# Shaping a nanobody against a carrier domain

The target was a carrier domain-containing protein from Actinomycetes, possibly one domain of a longer chain. Its site was mostly helical, with a few loop residues, and mixed hydrophobic side chains with charged ones.

Target sequence: MWSHGGRRENGVPESNVLDEVVRLIVEVVGEDVLVGIEITPATTFSDDLGLESIEFVALADRLRERYGDKVDLVAFLGEMDIDQIMAMTVGRLVDHIEARPVVSTG

Starting nanobody: QVQLVESGGGLVRTGGSLRLSCAASGSISNIFMRKWYRQAPGLQREWIATILITGLAGYASSVEGRFTGSRENEETVYLYLNNLEPEDTAVYYCEVLFLGRYASYWGQGTQVTVSS

This is the structural model for those sequences.
Amino acid sequence: MWSHGGRRENGVPESNVLDEVVRLIVEVVGEDVLVGIEITPATTFSDDLGLESIEFVALADRLRERYGDKVDLVAFLGEMDIDQIMAMTVGRLVDHIEARPVVSTG
Amino acid sequence: QVQLVESGGGLVRTGGSLRLSCAASGSISNIFMRKWYRQAPGLQREWIATILITGLAGYASSVEGRFTGSRENEETVYLYLNNLEPEDTAVYYCEVLFLGRYASYWGQGTQVTVSS
Repeated sequence: MWSHGGRRENGVPESNVLDEVVRLIVEVVGEDVLVGIEITPATTFSDDLGLESIEFVALADRLRERYGDKVDLVAFLGEMDIDQIMAMTVGRLVDHIEARPVVSTG
Repeated sequence: QVQLVESGGGLVRTGGSLRLSCAASGSISNIFMRKWYRQAPGLQREWIATILITGLAGYASSVEGRFTGSRENEETVYLYLNNLEPEDTAVYYCEVLFLGRYASYWGQGTQVTVSS
């Protein structure tokens, strides 16, 4: 079933954040790794997606390119201990991105 | 087995600068990140900076603009402390995180004291 995204409001692509994060994850890990896997807000980066250090770094770079300096994944992860990072879900990252204002025009 | 050694702490006056080092040795391939914390007397330990393996860094709001983290090589990262204030007085700790082996290691800390 094709999932319909949300709605644009105030020029902020609020409904696109999950879709964009999923696309960035696919770019980082590759489509062949994700065959048969549906990425949802409950999906974990470590256990479900198997992200390792280099993939997290690549994701951090891509998020900065996409969302500018207002999304600081390094600071976000830095506030977490290793247990929190290992348990982190896609949804938690999406929530973090959605909670920050994005004022830059792309 | 990983060992971390912080160094570079000391006594400086308000407005002064220091460079802290965090040198890792042992099995240090696949480091995810280095983190800097500080703990002032009577306070909880506070995260202040993270440096990823590429040198990309992030900071706590309390130090952003004054402190800069940098990667020298795979063994060593620095934390440059600028425009120091008495409230920056603390023991500064380095932590290294390994994601794949689900482990972290800490140094013993280096004291920074900022006089009025």

Numbering runs sequentially along each chain and follows no antibody convention. Every structure and binding outcome here came from computation, not experiment. Each step made replacements in the running best nanobody and was compared with it.

## Step 1: Positions 30 and 102

With glycine in place of Asn30 and histidine in place of Tyr102, the nanobody was predicted to bind better and became the running best. In CDR3, the smaller histidine ring kept tyrosine's hydrogen bond to target Asp83 and its packing against Ile82 and Met86. In CDR1, glycine gave up only a glancing contact with target Ser53. Binder Met33 and Ile53 gained packing on target Leu77 and Ser53, respectively. Neither replacement could be credited alone.

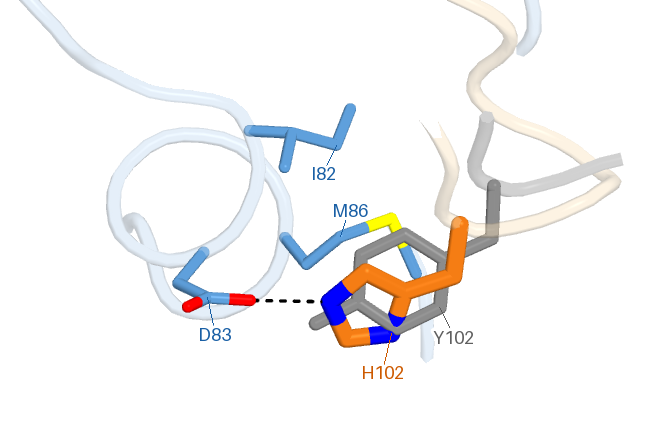
Histidine in place of Tyr102 beside target Ile82, Asp83 and Met86, with the old side chain gray, the new one orange and target residues blue. Here and below, any dashes link polar atoms that lie close in one sampled model; the description keeps to bonds found in a majority of the models.

## Step 2: Positions 57, 58 and 98

Glycine in place of Ala57, methionine in place of Gly58 and leucine in place of Phe98 made binding far less likely, by the model. Positions 57 and 98 stayed peripheral. Met58, in CDR2, packed against target Val74, Ala75 and Glu79, but binder Thr50 lost Val74 and framework Trp47 lost Ala75. The new side chain may have displaced existing packing.

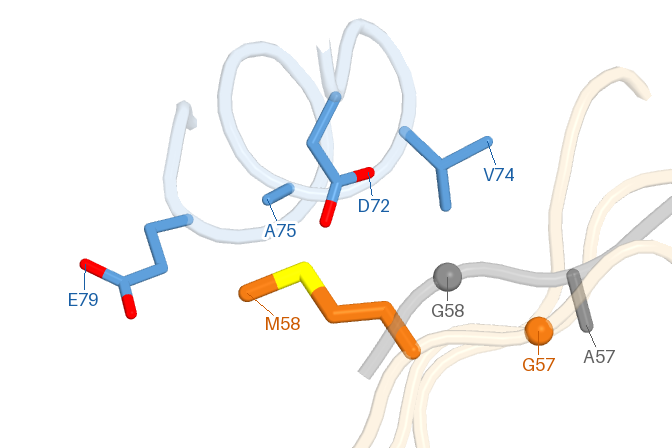
Methionine in place of Gly58 and glycine in place of Ala57, near target Val74, Ala75 and Glu79.

## Step 3: Positions 54 and 56

Aspartate in place of Thr54 and alanine in place of Leu56 left predicted binding about the same, and the running best stood. Aspartate rested on target Val57 as threonine had, while the short alanine only grazed target Val74. Leucine's packing there seemed dispensable, or was offset by new contacts from binder Ile53 and Leu99.

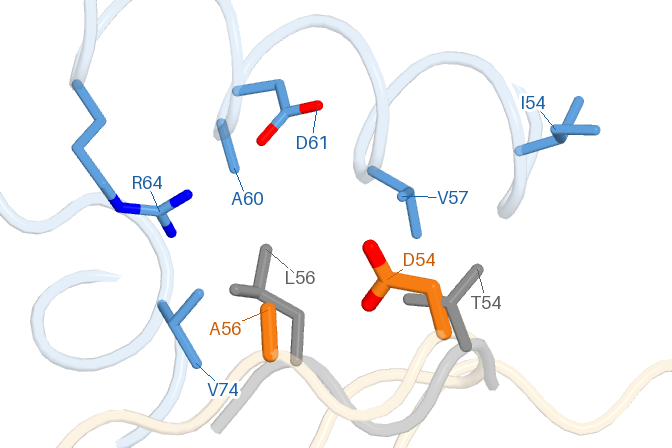
Alanine in place of Leu56 and aspartate in place of Thr54, with target Val57, Asp61, Arg64 and Val74.

## Step 4: Positions 53, 57 and 97

A design with phenylalanine in place of Ile53, tyrosine in place of Ala57 and isoleucine in place of Leu97 was predicted to bind worse. Phe53 extended its packing from target Ser53 to Ile54 and Val57, Tyr57 remained marginal, and Ile97 still met target Ile82. Binder Phe32, however, lost target Ile85, a hydrophobic contact that may have mattered more than the gains.

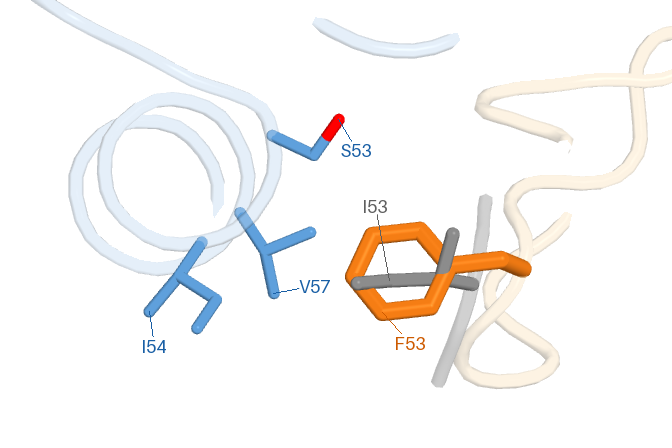
Phenylalanine in place of Ile53, near target Ser53, Ile54 and Val57.

## Step 5: Positions 59 and 98

The model rated binding less likely with phenylalanine in place of Tyr59 and tyrosine in place of Phe98. One ring lost a hydroxyl and the other gained one, but both only skirted the target. Any effect was probably indirect, as binder Phe32 lost target Ile85 and binder Ile53 lost target Ser53.

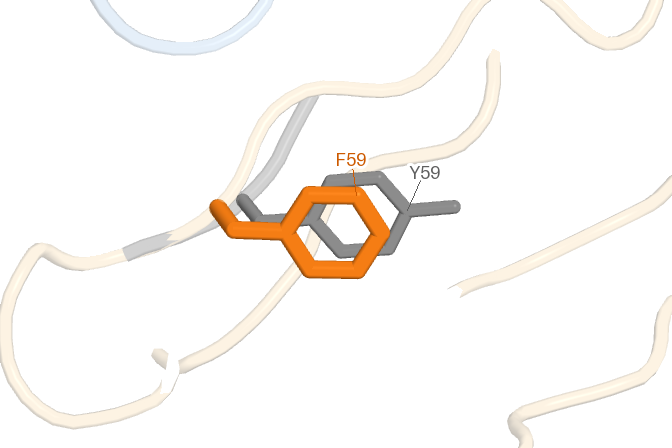
Phenylalanine in place of Tyr59, with no target residue close enough to draw.

## Step 6: Positions 52, 99 and 103

Valine in place of Leu52, alanine in place of Leu99 and glycine in place of Ala103 gave a design predicted to bind far worse. Val52 kept leucine's partners, and position 103 stayed marginal. Ala99, however, lost the hydrophobic packing on target Phe56 and Met86, and binder Phe32 and Met33 both left target Ile85. A methyl group was probably too short to cover this patch.

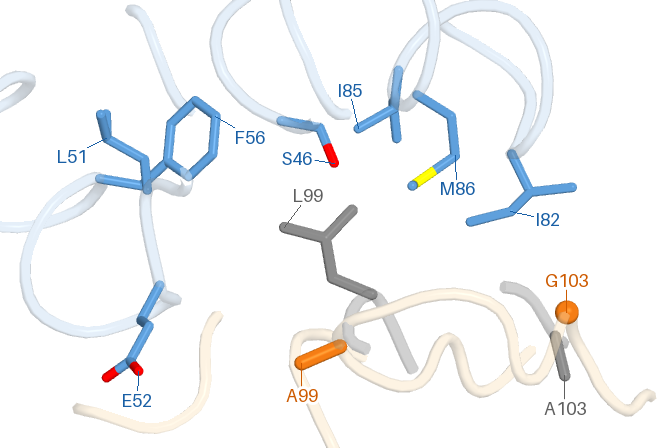
Alanine in place of Leu99 and glycine in place of Ala103, with target Phe56, Ile82, Ile85 and Met86.

## Step 7: Positions 32 and 56

With asparagine in place of Phe32 and histidine in place of Leu56, the nanobody was predicted to bind worse. Asparagine hydrogen-bonded to target Ser53 but gave up Phe56 and Ile85, while histidine traded target Val74 for Val57. A polar amide was plausibly a poor substitute for a ring lying against nonpolar side chains.

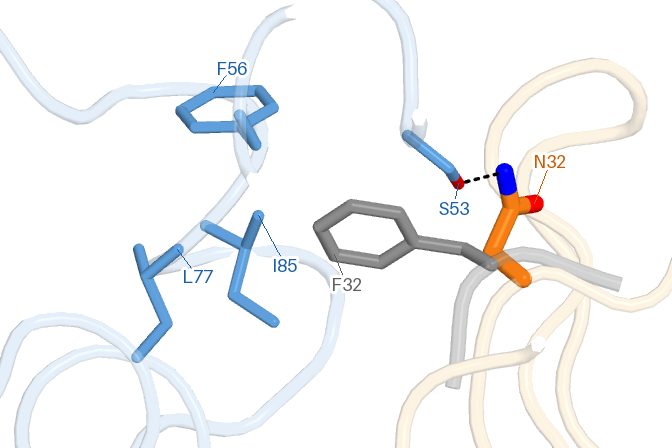
Asparagine in place of Phe32, with target Ser53, Phe56 and Ile85.

## Step 8: Positions 31, 35 and 53

Glutamate in place of Ile31, isoleucine in place of Lys35 and serine in place of Ile53 made binding less likely, by the model. The binder's lysine had hydrogen-bonded to the backbone of target Gly78 and Met80. Isoleucine, with no side-chain donor, made no lasting contact. Neither did Glu31, and the new serine lost isoleucine's packing, so several losses could have contributed.

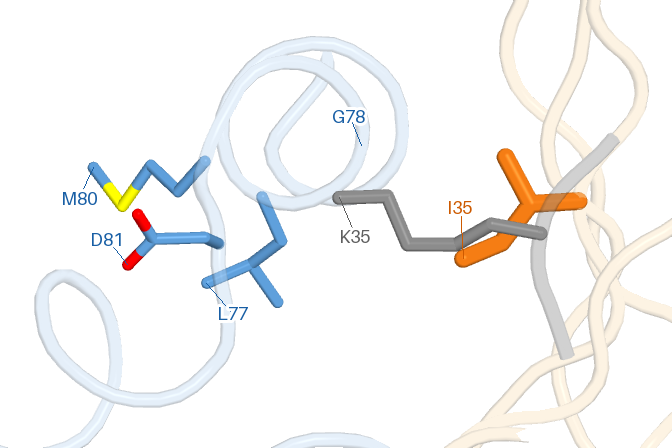
Isoleucine in place of Lys35, near target Gly78 and Met80.

## Step 9: Positions 54 and 100

Predicted binding was essentially unchanged by aspartate in place of Thr54 and glutamate in place of Gly100, so neither was carried forward. Glu100, in CDR3, formed new hydrogen bonds to target Ser53 but lay near the acidic target Glu52. Binder Asp54 stayed on target Val57 and likewise approached Asp61. Repulsion may have cancelled the benefit of the new bonds.

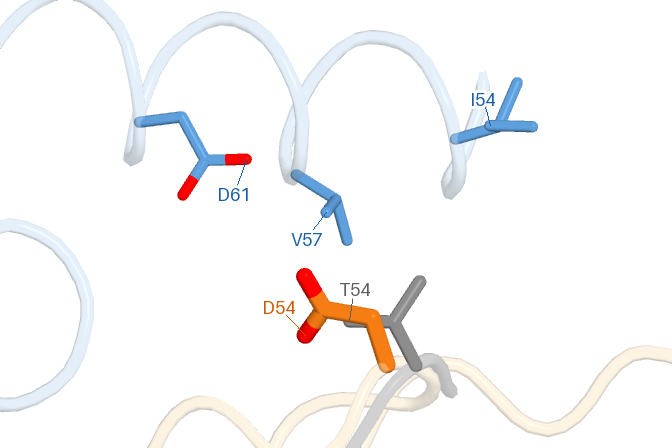
Aspartate in place of Thr54, with target Ile54, Val57 and Asp61.

## Step 10: Positions 52, 59 and 97

The design with isoleucine in place of Leu52, phenylalanine in place of Tyr59 and phenylalanine in place of Leu97 was predicted to bind much worse. Ile52 lost target Val57, and Phe59 drifted out of contact. Phe97 spread from target Ile82 onto Asp81 and Ile85, while binder Phe32 and Met33 both lost Ile85. The larger ring may have crowded them out.

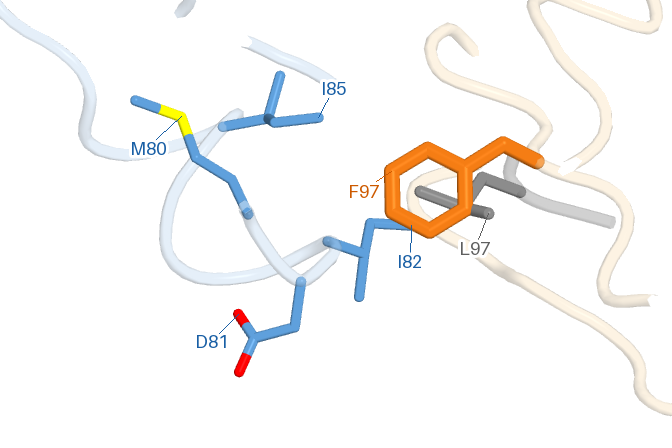
Phenylalanine in place of Leu97, with target Asp81, Ile82 and Ile85.

## Step 11: Positions 35 and 103

Binding became far less likely, by the model, with arginine in place of Lys35 and glycine in place of Ala103. The complex could not be modelled with confidence, leaving no contacts to interpret. Arginine kept the positive charge, but its broad, flat tip may not have fitted where lysine met the target backbone.

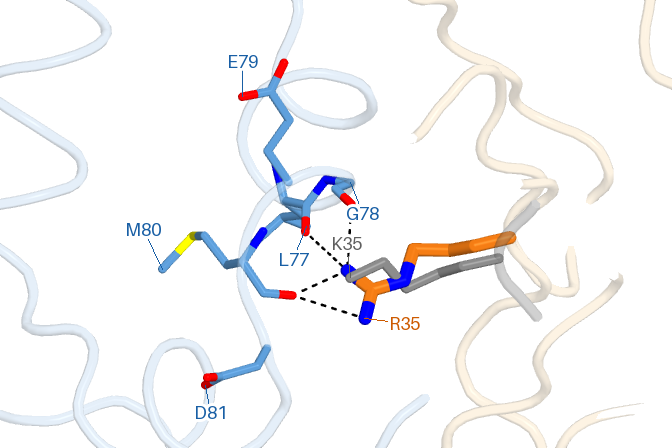
Arginine in place of Lys35, with target Gly78, Glu79 and Met80.

## Step 12: Positions 35 and 54

Valine in place of Lys35 and tyrosine in place of Thr54 produced a nanobody predicted to bind worse. Valine only brushed target Gly78 and could not supply lysine's hydrogen bonds, a likely cost. Tyrosine packed on target Ile54, whereas threonine had rested on Val57.

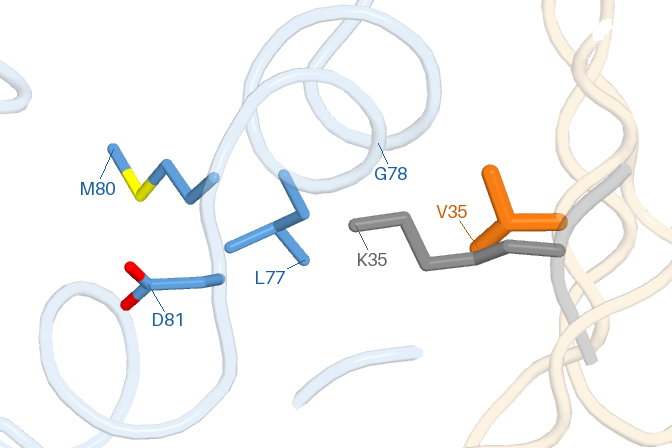
Valine in place of Lys35, near target Gly78 and Met80.

## Step 13: Positions 32, 58 and 104

With tryptophan in place of Phe32, alanine in place of Gly58 and aspartate in place of Ser104, binding was predicted to be far worse. Tryptophan kept phenylalanine's partners and added target Leu77. Ala58 packed on target Val74 and Ala75, and Asp104 on target Ile82. Yet binder Met33 lost target Ile85, and His102 lost target Ile82. Crowding, or a charge against nonpolar surface, could have been responsible.

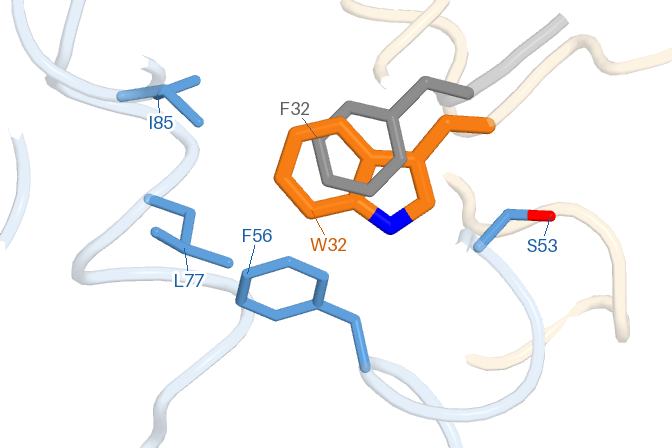
Tryptophan in place of Phe32, with target Ser53, Phe56, Leu77 and Ile85.

## Step 14: Positions 32, 54 and 56

With leucine in place of Phe32, aspartate in place of Thr54 and alanine in place of Leu56, the design was predicted to bind better and became the running best. Leucine preserved the packing on target Ser53, Phe56 and Ile85. Asp54 formed a salt bridge with target Arg64, despite nearby Asp61, while Ala56 made only glancing contacts. The backbones of binder Gly30 and Leu99 gained hydrogen bonds to target Ser53.

The two CDR2 replacements alone had been neutral in step 3, so leucine made the difference in this background. Its smaller, still hydrophobic side chain may have let the loops settle into these polar contacts.

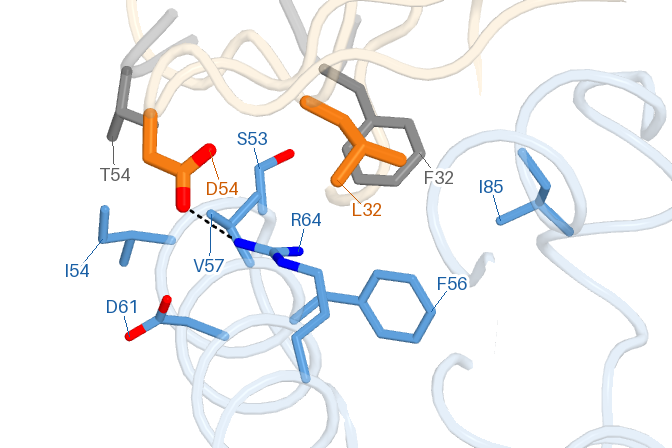
Leucine in place of Phe32 and aspartate in place of Thr54, with target Ser53, Phe56, Val57, Asp61, Arg64 and Ile85.

## Step 15: Positions 33, 59 and 99

Valine in place of Met33, arginine in place of Tyr59 and lysine in place of Leu99 left the nanobody far less likely to bind, by the model. No reliable arrangement of the complex emerged. Binder Met33 had covered target Ile85, and Leu99 had covered target Phe56 and Met86. Shortening one and charging the other plausibly disrupted this hydrophobic patch.

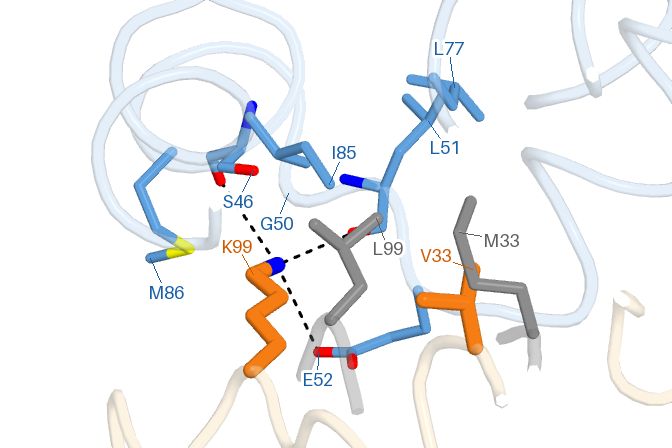
Lysine in place of Leu99 and valine in place of Met33, with target Glu52, Ile85 and Met86.

## Step 16: Positions 31, 56 and 98

A design carrying serine in place of Ile31, glutamate in place of Ala56 and threonine in place of Phe98 was predicted to bind much worse. Glu56 packed against the nonpolar target Val74, while the other two remained peripheral. Binder Leu32, Lys35 and Trp47 lost packing on target Phe56, Gly78 and Ala75, respectively. The contacts did not reveal which replacement caused this shift.

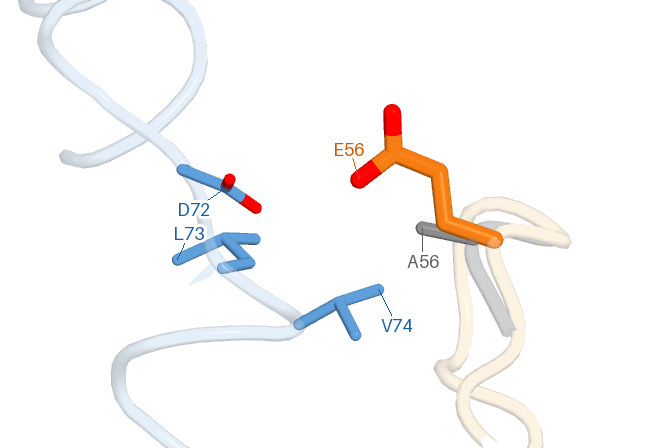
Glutamate in place of Ala56, near target Asp72, Leu73 and Val74, with the old binder laid onto the new pose.

## Step 17: Positions 30, 31 and 97

The model judged binding far less likely with asparagine in place of Gly30, leucine in place of Ile31 and lysine in place of Leu97. Asn30 kept the backbone hydrogen bond to target Ser53, and Leu31 stayed marginal. Lys97 still met target Ile82, but its charge probably suited that nonpolar partner poorly. Binder Leu32 and Met33 lost hydrophobic packing, and Leu99 lost its backbone hydrogen bond.

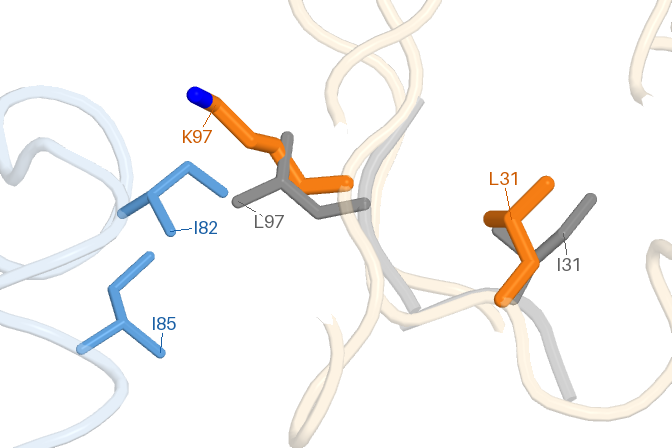
Lysine in place of Leu97 and leucine in place of Ile31, with target Ile82 and Ile85.

## Step 18: Positions 31 and 57

Leucine in place of Ile31 and threonine in place of Ala57 gave a design predicted to bind worse. Both positions only grazed the target before and after. Binder Leu32 nevertheless lost target Phe56, and Leu99 lost its hydrogen bond to target Ser53, suggesting an indirect change in loop placement.

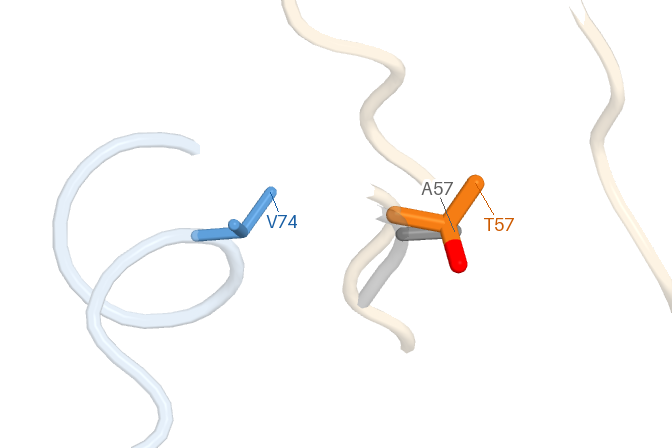
Threonine in place of Ala57, near target Val74.

## Step 19: Positions 59 and 103

With serine in place of Tyr59 and glycine in place of Ala103, binding was less likely, by the model. Serine lost a faint contact with target Ala75, and glycine stayed at the edge of target Ile82. Binder Lys35 shifted from target Gly78 to Glu79, and Leu32 from target Phe56 to Leu77. The smaller residues may have given the loops less support.

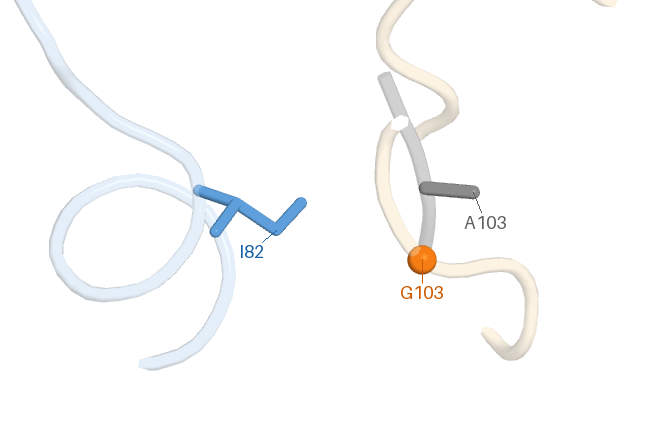
Glycine in place of Ala103, near target Ile82.

## What this target wants from a binder

The overall best design came from step 14. It carried Gly30 and His102 from step 1, together with Leu32, Asp54 and Ala56. It was predicted to bind better than the starting nanobody, with a confidently modelled interface.

Final nanobody: QVQLVESGGGLVRTGGSLRLSCAASGSISGILMRKWYRQAPGLQREWIATILIDGAAGYASSVEGRFTGSRENEETVYLYLNNLEPEDTAVYYCEVLFLGRHASYWGQGTQVTVSS

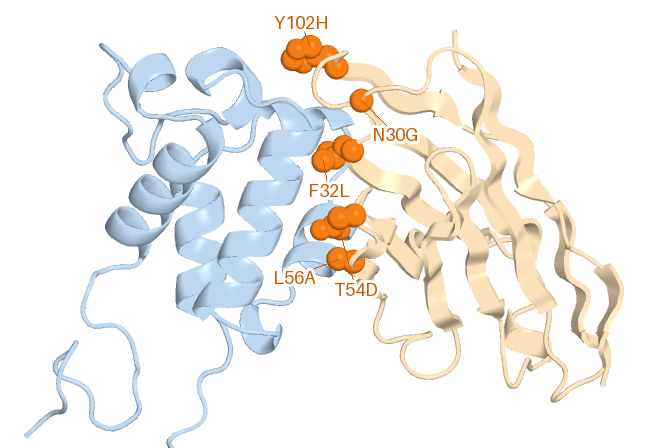
The final complex, with the target pale blue, the binder pale orange and side chains that differ from the start as orange spheres.

The predictions favored moderately sized hydrophobic side chains over target Phe56, Ile82, Ile85 and Met86, supplied by binder Leu32, Met33, Leu97 and Leu99, with His102 alongside. Framework Trp47, with Thr50, Leu52 and Ile53 of CDR2, covered target Val57, Val74, Ala75 and Gly78.

They also favored precise polar contacts: binder Lys35 with the backbone of target Gly78 and Met80, and the backbones of binder Gly30 and Leu99 with target Ser53. Aspartate at binder position 54 could reach target Arg64, though it brought no predicted gain without Leu32.

The predictions argued against replacing binder Lys35, adding bulk at positions 32, 58 or 97, shortening Leu99, or placing charges on the hydrophobic patch. Designs altering the peripheral binder positions 31, 57, 59, 98 and 103 also consistently fared worse. Because replacements came in groups, these were patterns rather than isolated effects. Extra contacts often came at the expense of existing ones, and the model favored keeping the central packing intact.